Scientist: The target is an inhibitor I9 domain-containing protein from Wallemia mellicola: MNAEQHERYIVVFKDSASDAEIKNYAQEVESGGGKIVHHYNPDGIMKSFAGHIPQNVYTSLSAQSGQSPIDFIEKDKEMKIQ

The starting binder is an antibody Fv, numbered sequentially along each chain: VH: EVQLLESGGGLVQPGGSLRLSCAASGFTFDDYLVAWVRQAPGKGLEWVSLLLGYNDKTYYADSVKGRFTISRDNSKNTLFLQMNRLRVEDTAVYFCVRSQGPALSYLPLWGRGTLVTVSS VL: DIQMTQSPSTLSASVGDRVTMTCRASQTIYDLLAWYQQKPGKAPKLLIYQASNLQSGIPSRFSGSGSGTEFTLTISSLQPDDVATYYCQQYDGYYTFGLGTKVEIK

In silico complex, binder last:
């Protein structure tokens, strides 16, 4: 399955998340067949990345959010209003 | 209908204070990033302050840190900008804006702005 | 900090012309770029998000392209209603606006 066929999400991290933790989660997305579109910017005021995330990876990340450095996950792309 | 409406602008002397309000309708602040963006007369756009609705974290441009405070009152569905120790260079139209969602992103929703003039 | 450079500062064209303006970021911002139209005395209006996605309700003569550091807004056939200043904005971790391109009818 082409990675770009998966939904695009923004993964937002708690302020306590380290750069290494954020990069490891980005690697988990890619290892699961996803594709990072926007890599984490360490100079930004919000720790996040965006990517195409396979449903099984999304489910795993969502189940962890209360126990992990992930704060929330938001759907990044809207369909055009027909 | 989803809307933002700013108020509280006016003429103030340097060193003075002013409080801007932004009334929101049609949405809950908890789900969005909201911010203030300003535009000096004949100039471009500059972000001033933002608030993350889901956790109330606030951020400020360097030019206003220590002088401006962003806040909200959920019972009134209103965002505020308290501006202290105003300077002539703070003269601008101040826009209340909302991002697409809780994360930092593009800005689909703008109020019409309120003019702040700082002058002797 | 990410700097946004728009060019040209002012653009004069005739009704019906294809108009192109550019926005350059000082480092990659991927596709995290928006374009806004602003008419005098009005709030900016979102035209394009994620570099190339047309916002709902915006005429199809507007299009955006680019990624990384180079971005283009195109008006395929300039109309009188398109006289405005156009701003790009990056949103990679924070906000930076360009200084704008003013579009005029000659």

Where does it sit?

Colleague: Across the target's strand residues Ile10 and Phe72 and its loop residue Ile45, with Arg8, Asp15, His38, Glu74 and Asp76 providing polar partners. I'll mark binder residues VH or VL. All structures and binding changes here are computed, with no measurement to confirm them.

Scientist: VH Gly101 only grazes target Glu74. Is glycine 101 to asparagine expected to increase affinity?

Colleague: No; essentially no change is expected, so the start remains our baseline. Asparagine meets target Ile10 and hydrogen-bonds to Asp76 and the Lys77 backbone. Losses elsewhere, including VH Ala103's backbone bond to target Glu74, may cancel those gains.

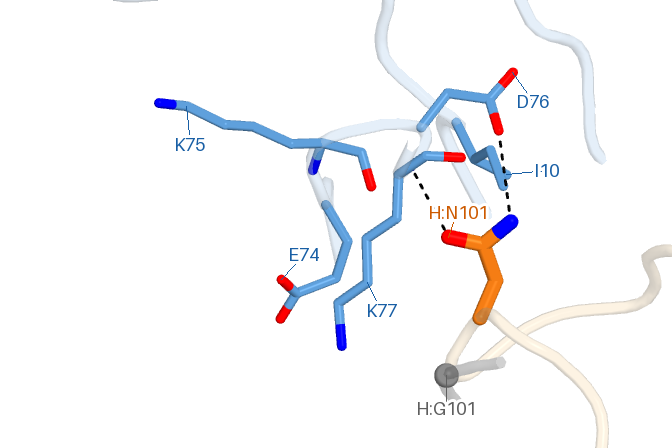
VH glycine 101 to asparagine near target Ile10, Asp76 and Lys77, with the old residue gray, the new orange and the target blue. Throughout, dashed lines are the polar contacts of just the one model drawn; some don't hold up in repeat predictions, and the text doesn't count them.

Scientist: VL Tyr30 rests against target His38 and His39. Is the effect of tyrosine 30 to lysine positive, negative, or null?

Colleague: Negative, by prediction. Lysine still touches target His38 and hydrogen-bonds to the His39 backbone, but a flexible chain probably covers the histidines less well than a ring.

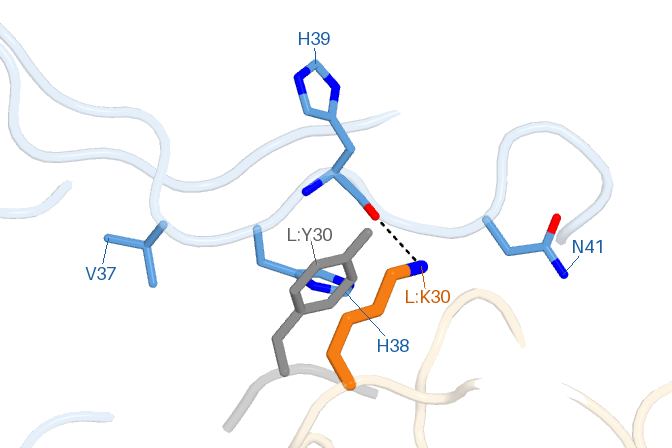
VL tyrosine 30 to lysine near target His38 and His39.

Scientist: VL Asp31 forms a salt bridge with target Arg8. What's aspartate 31 to asparagine likely to do to binding?

Colleague: Diminish it, the prediction says. Asparagine only brushes target Arg8 and Val37. Its size is similar, so the missing negative charge is the likely cause.

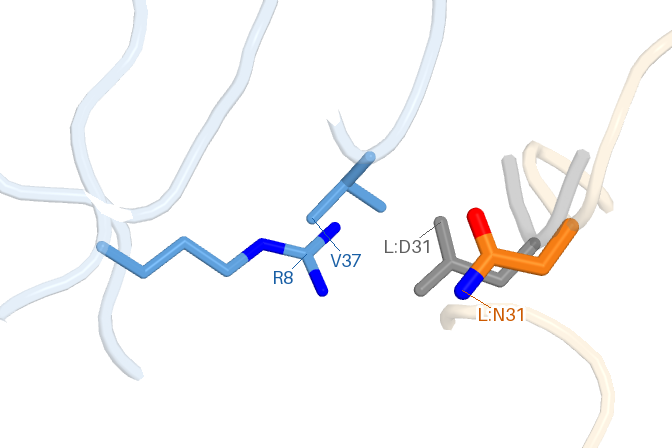
VL aspartate 31 to asparagine near target Arg8 and Val37.

Scientist: Back to VH Gly101, just within reach of target Glu74. What would you expect from glycine 101 to serine?

Colleague: I'd expect stronger binding, and this mutant becomes the baseline. Serine hydrogen-bonds to target Glu74, and the pose shifts, bringing VH Leu104 onto target Ile10 and Asp76, and VH Leu52 onto target Ile45. A short hydrogen-bond donor seems to fit better than the longer asparagine.

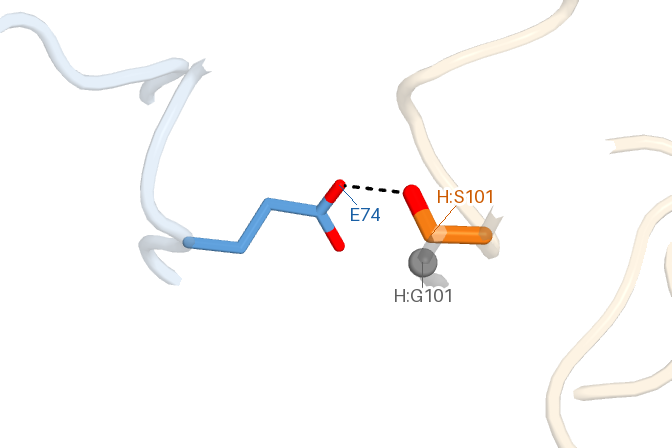
VH glycine 101 to serine near target Glu74.

Scientist: VL Tyr30 covers the target's His38 and His39, while VL Ser52 has no lasting contact. Is binding diminished with tyrosine 30 to threonine plus serine 52 to histidine?

Colleague: Yes, it is predicted to fall. Threonine only skims target Val37, the new histidine finds no partner, and the pose moves. Losing the ring is the likelier cause, as with lysine, though the substitutions aren't separated.

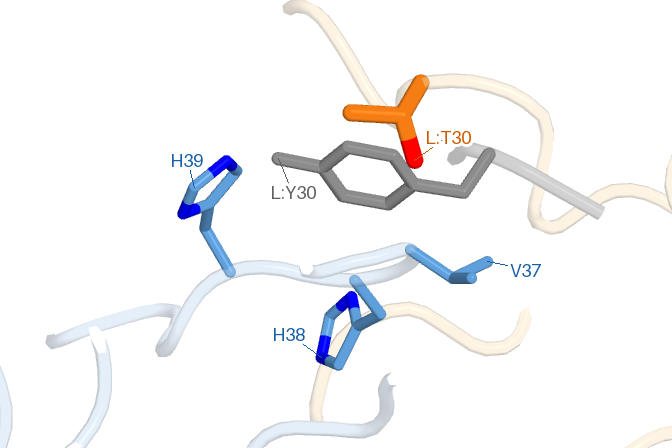
VL tyrosine 30 to threonine near target Val37, His38 and His39.

Scientist: VL Tyr94 lies against target Gly44 and Ile45. Is tyrosine 94 to phenylalanine expected to increase affinity?

Colleague: Yes, an increase is expected, and it joins the baseline. The ring keeps both contacts, while VH Leu33 reaches target Ile45 and VH Tyr54 reaches target Val12. Removing the hydroxyl may spare the cost of burying a polar group against a nonpolar surface.

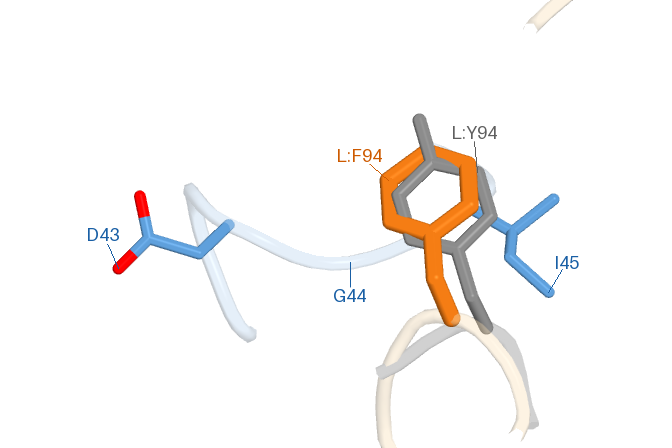
VL tyrosine 94 to phenylalanine near target Gly44 and Ile45.

Scientist: VL Gln50 now lightly touches target Arg8, Asp76 and Lys77, and VL Gly93 skims target Asn41, Gly44 and Ile45. Is glutamine 50 to proline with glycine 93 to tyrosine positive, negative, or null?

Colleague: Strongly negative in the prediction. No reliable pose emerges, so contacts can't explain it. Proline restricts the backbone and tyrosine needs far more room than glycine, so either might distort its loop.

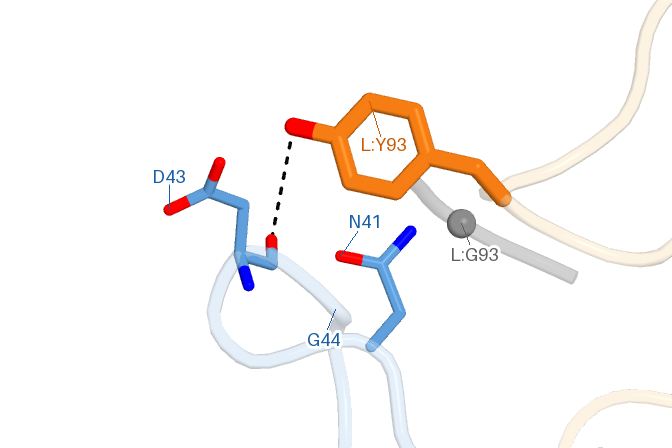
VL glycine 93 to tyrosine near target Asn41, Asp43 and Gly44.

Scientist: VH Tyr59 hydrogen-bonds to the target's Ile45 backbone, and VL Leu32 leans on target His38. What are tyrosine 59 to isoleucine and leucine 32 to glycine likely to do together?

Colleague: Greatly diminish predicted binding. In a shifted pose, isoleucine touches target Ile45 but has no hydroxyl to bond with, and glycine merely grazes target Arg8. VH Leu33 and Leu50 also leave target Ile45. Either substitution could be responsible.

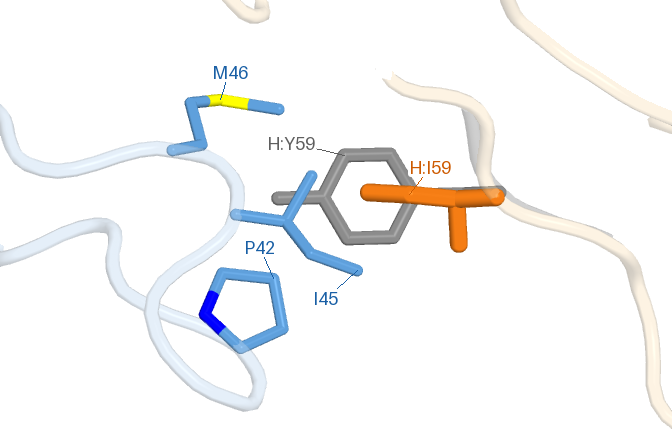
VH tyrosine 59 to isoleucine near target Ile45 and Met46, with the old binder overlaid on the new pose.

Scientist: VH Tyr54 contacts target Val12 and Phe72, and VL Tyr95 contacts target Ile45. What would you expect from tyrosine 54 to isoleucine with tyrosine 95 to serine?

Colleague: I'd expect much weaker binding. The pose shifts, isoleucine retains only target Phe72, and serine makes no stable contact. Removing two rings probably loosens both hydrophobic patches, though their shares are unknown.

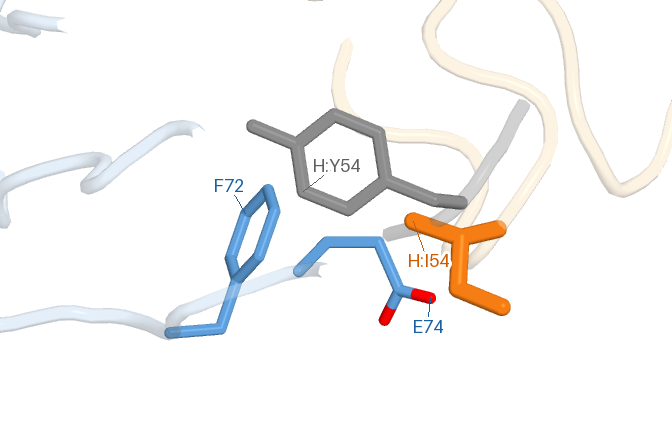
VH tyrosine 54 to isoleucine near target Phe72 and Glu74, with the old binder overlaid on the new pose.

Scientist: VL Phe94 sits on target Gly44 and Ile45. Is binding diminished in the phenylalanine 94 to leucine mutant?

Colleague: No, it is predicted to be about the same, and the baseline keeps phenylalanine. Leucine still meets target Ile45, suggesting that being nonpolar matters more here than being aromatic.

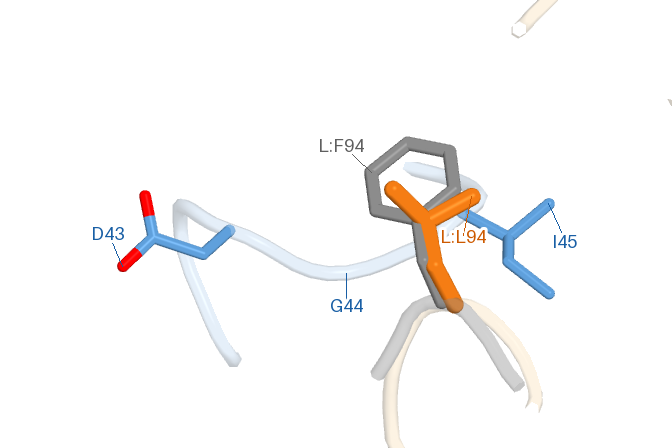
VL phenylalanine 94 to leucine near target Gly44 and Ile45.

Scientist: From those same contacts, is VL phenylalanine 94 to glutamate expected to increase affinity?

Colleague: No; a decrease is expected. Glutamate keeps target Gly44 but loses Ile45 as the pose moves. A carboxylate probably suits neither that greasy side chain nor the target's nearby Asp43.

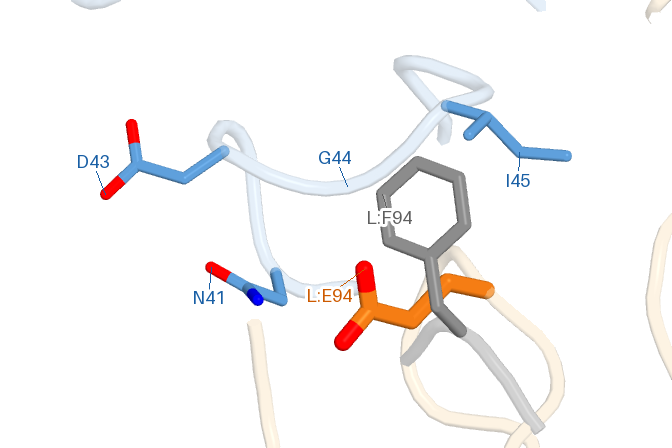
VL phenylalanine 94 to glutamate near target Asp43, Gly44 and Ile45.

Scientist: Next door, VL Tyr95 also touches target Ile45. Is the effect of tyrosine 95 to phenylalanine positive, negative, or null?

Colleague: Negative, as modelled. The ring loses its hold on the target, the pose shifts, and VH Ser101's bond to target Glu74 disappears. This hydroxyl may help position the binding loops, although the contacts don't show how.

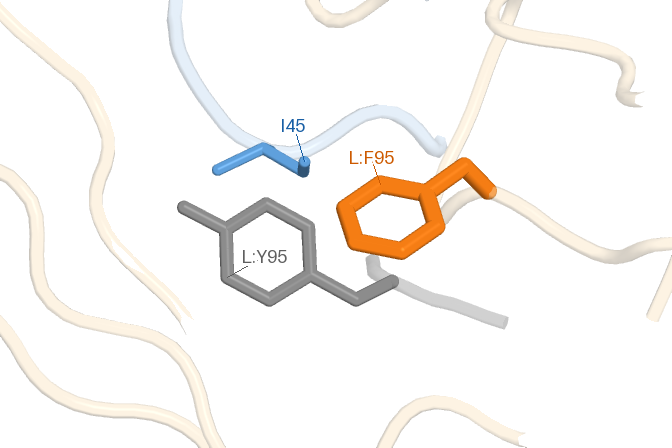
VL tyrosine 95 to phenylalanine near target Ile45.

Scientist: VH Tyr54 lies on target Val12 and Phe72, while VL Ser56 has no consistent contact. What's tyrosine 54 to glycine plus serine 56 to glycine likely to do?

Colleague: Sharply diminish computed affinity. The binder adopts a different pose, with VH Gly54 hardly reaching target Glu74. The lost ring is the more plausible cause, but neither substitution appears alone.

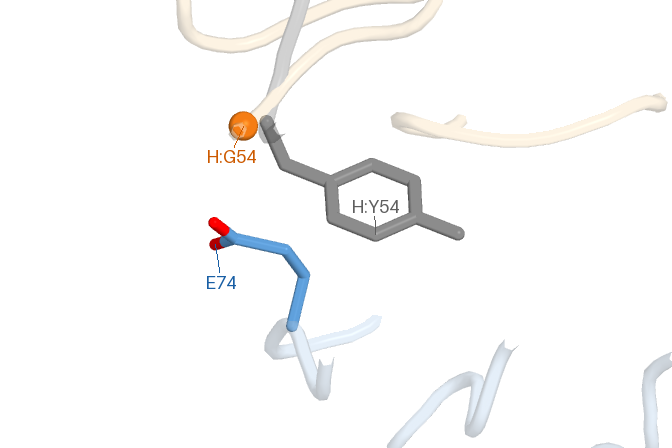
VH tyrosine 54 to glycine near target Glu74, with the old binder overlaid on the new pose.

Scientist: VH Leu104 presses against target Ile10, and VL Tyr95 against target Ile45. What would you expect from leucine 104 to aspartate with tyrosine 95 to tryptophan?

Colleague: Far weaker binding is expected. In the shifted pose, aspartate gains a salt bridge to target Arg8 but sits near the like-charged Asp76, and tryptophan scarcely meets target Ile45. Repulsion, lost hydrophobic contact and the bulkier ring could each contribute.

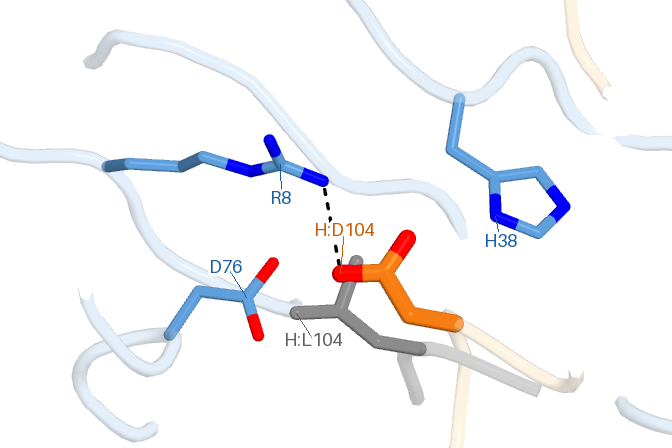
VH leucine 104 to aspartate near target Arg8 and Asp76, with the old binder overlaid on the new pose.

Scientist: The VL Asp92 backbone hydrogen-bonds to target Asn41. Is binding diminished in the aspartate 92 to serine mutant?

Colleague: Yes, by prediction. The backbone bond switches to target His38, the pose moves, and VH loses contacts with target Val12, Asp15 and Ile45. Aspartate may help hold the binder in register.

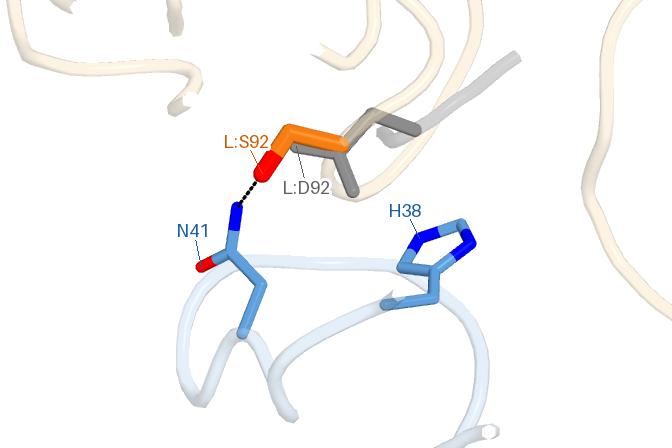
VL aspartate 92 to serine near target His38 and Asn41.

Scientist: VH Pro102 rests on target Phe72, and VH Ser105 has no regular partner. Is proline 102 to arginine with serine 105 to threonine expected to increase affinity?

Colleague: Yes, an increase is expected, and both enter the baseline. Arginine keeps the contact with target Phe72, threonine just brushes target Met46, and VH Tyr54 leaves target Val12. Those contacts don't explain the gain. Positive charge might suit this acidic neighborhood, but neither substitution can take sole credit.

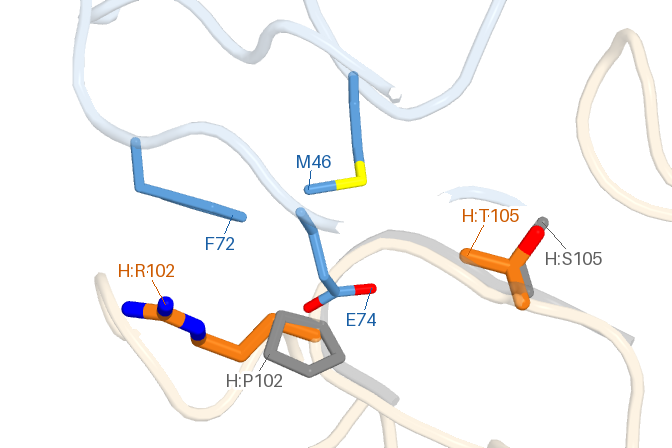
VH proline 102 to arginine and serine 105 to threonine near target Met46, Phe72 and Glu74.

Scientist: Which design comes out best overall?

Colleague: That one, with a confidently modelled interface and far better predicted binding than the start. It carries VH glycine 101 to serine, proline 102 to arginine and serine 105 to threonine, plus VL tyrosine 94 to phenylalanine: VH: EVQLLESGGGLVQPGGSLRLSCAASGFTFDDYLVAWVRQAPGKGLEWVSLLLGYNDKTYYADSVKGRFTISRDNSKNTLFLQMNRLRVEDTAVYFCVRSQSRALTYLPLWGRGTLVTVSS VL: DIQMTQSPSTLSASVGDRVTMTCRASQTIYDLLAWYQQKPGKAPKLLIYQASNLQSGIPSRFSGSGSGTEFTLTISSLQPDDVATYYCQQYDGFYTFGLGTKVEIK

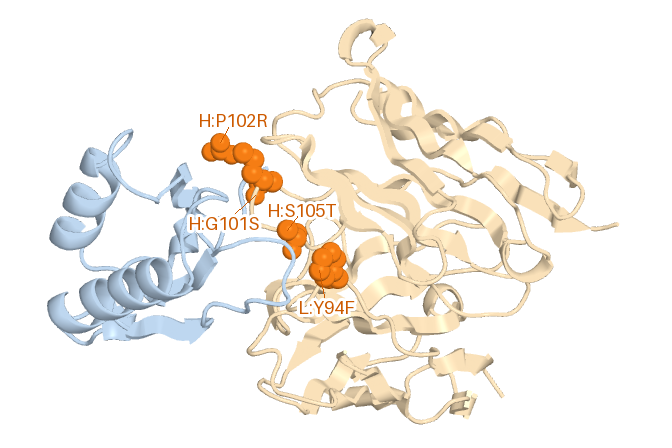
The final complex, with the target pale blue, the binder pale orange and the substituted side chains as orange spheres.

Scientist: So what does this target want from a binder?

Colleague: The predictions favor covering two hydrophobic patches. Target Ile45 is enclosed by VH Leu33, Leu50 and Leu52 and a nonpolar residue at VL 94, while VH Tyr59 bonds to its backbone. Target Ile10 and Phe72 are covered by VH Tyr54, Arg102, Ala103 and Leu104, with the arginine supported only alongside VH Thr105.

Around those patches, they favor a small donor at VH 101 for target Glu74, an acid at VL 31 for target Arg8, and a ring at VL 30 for target His38 and His39, while keeping VL Asp92 and Tyr95. They disfavor an acid at VL 94. On the weaker evidence of paired substitutions, they also disfavor shrinking VH Tyr54, VH Tyr59 or VL Leu32, an acid at VH 104, proline at VL 50 and bulk at VL 93.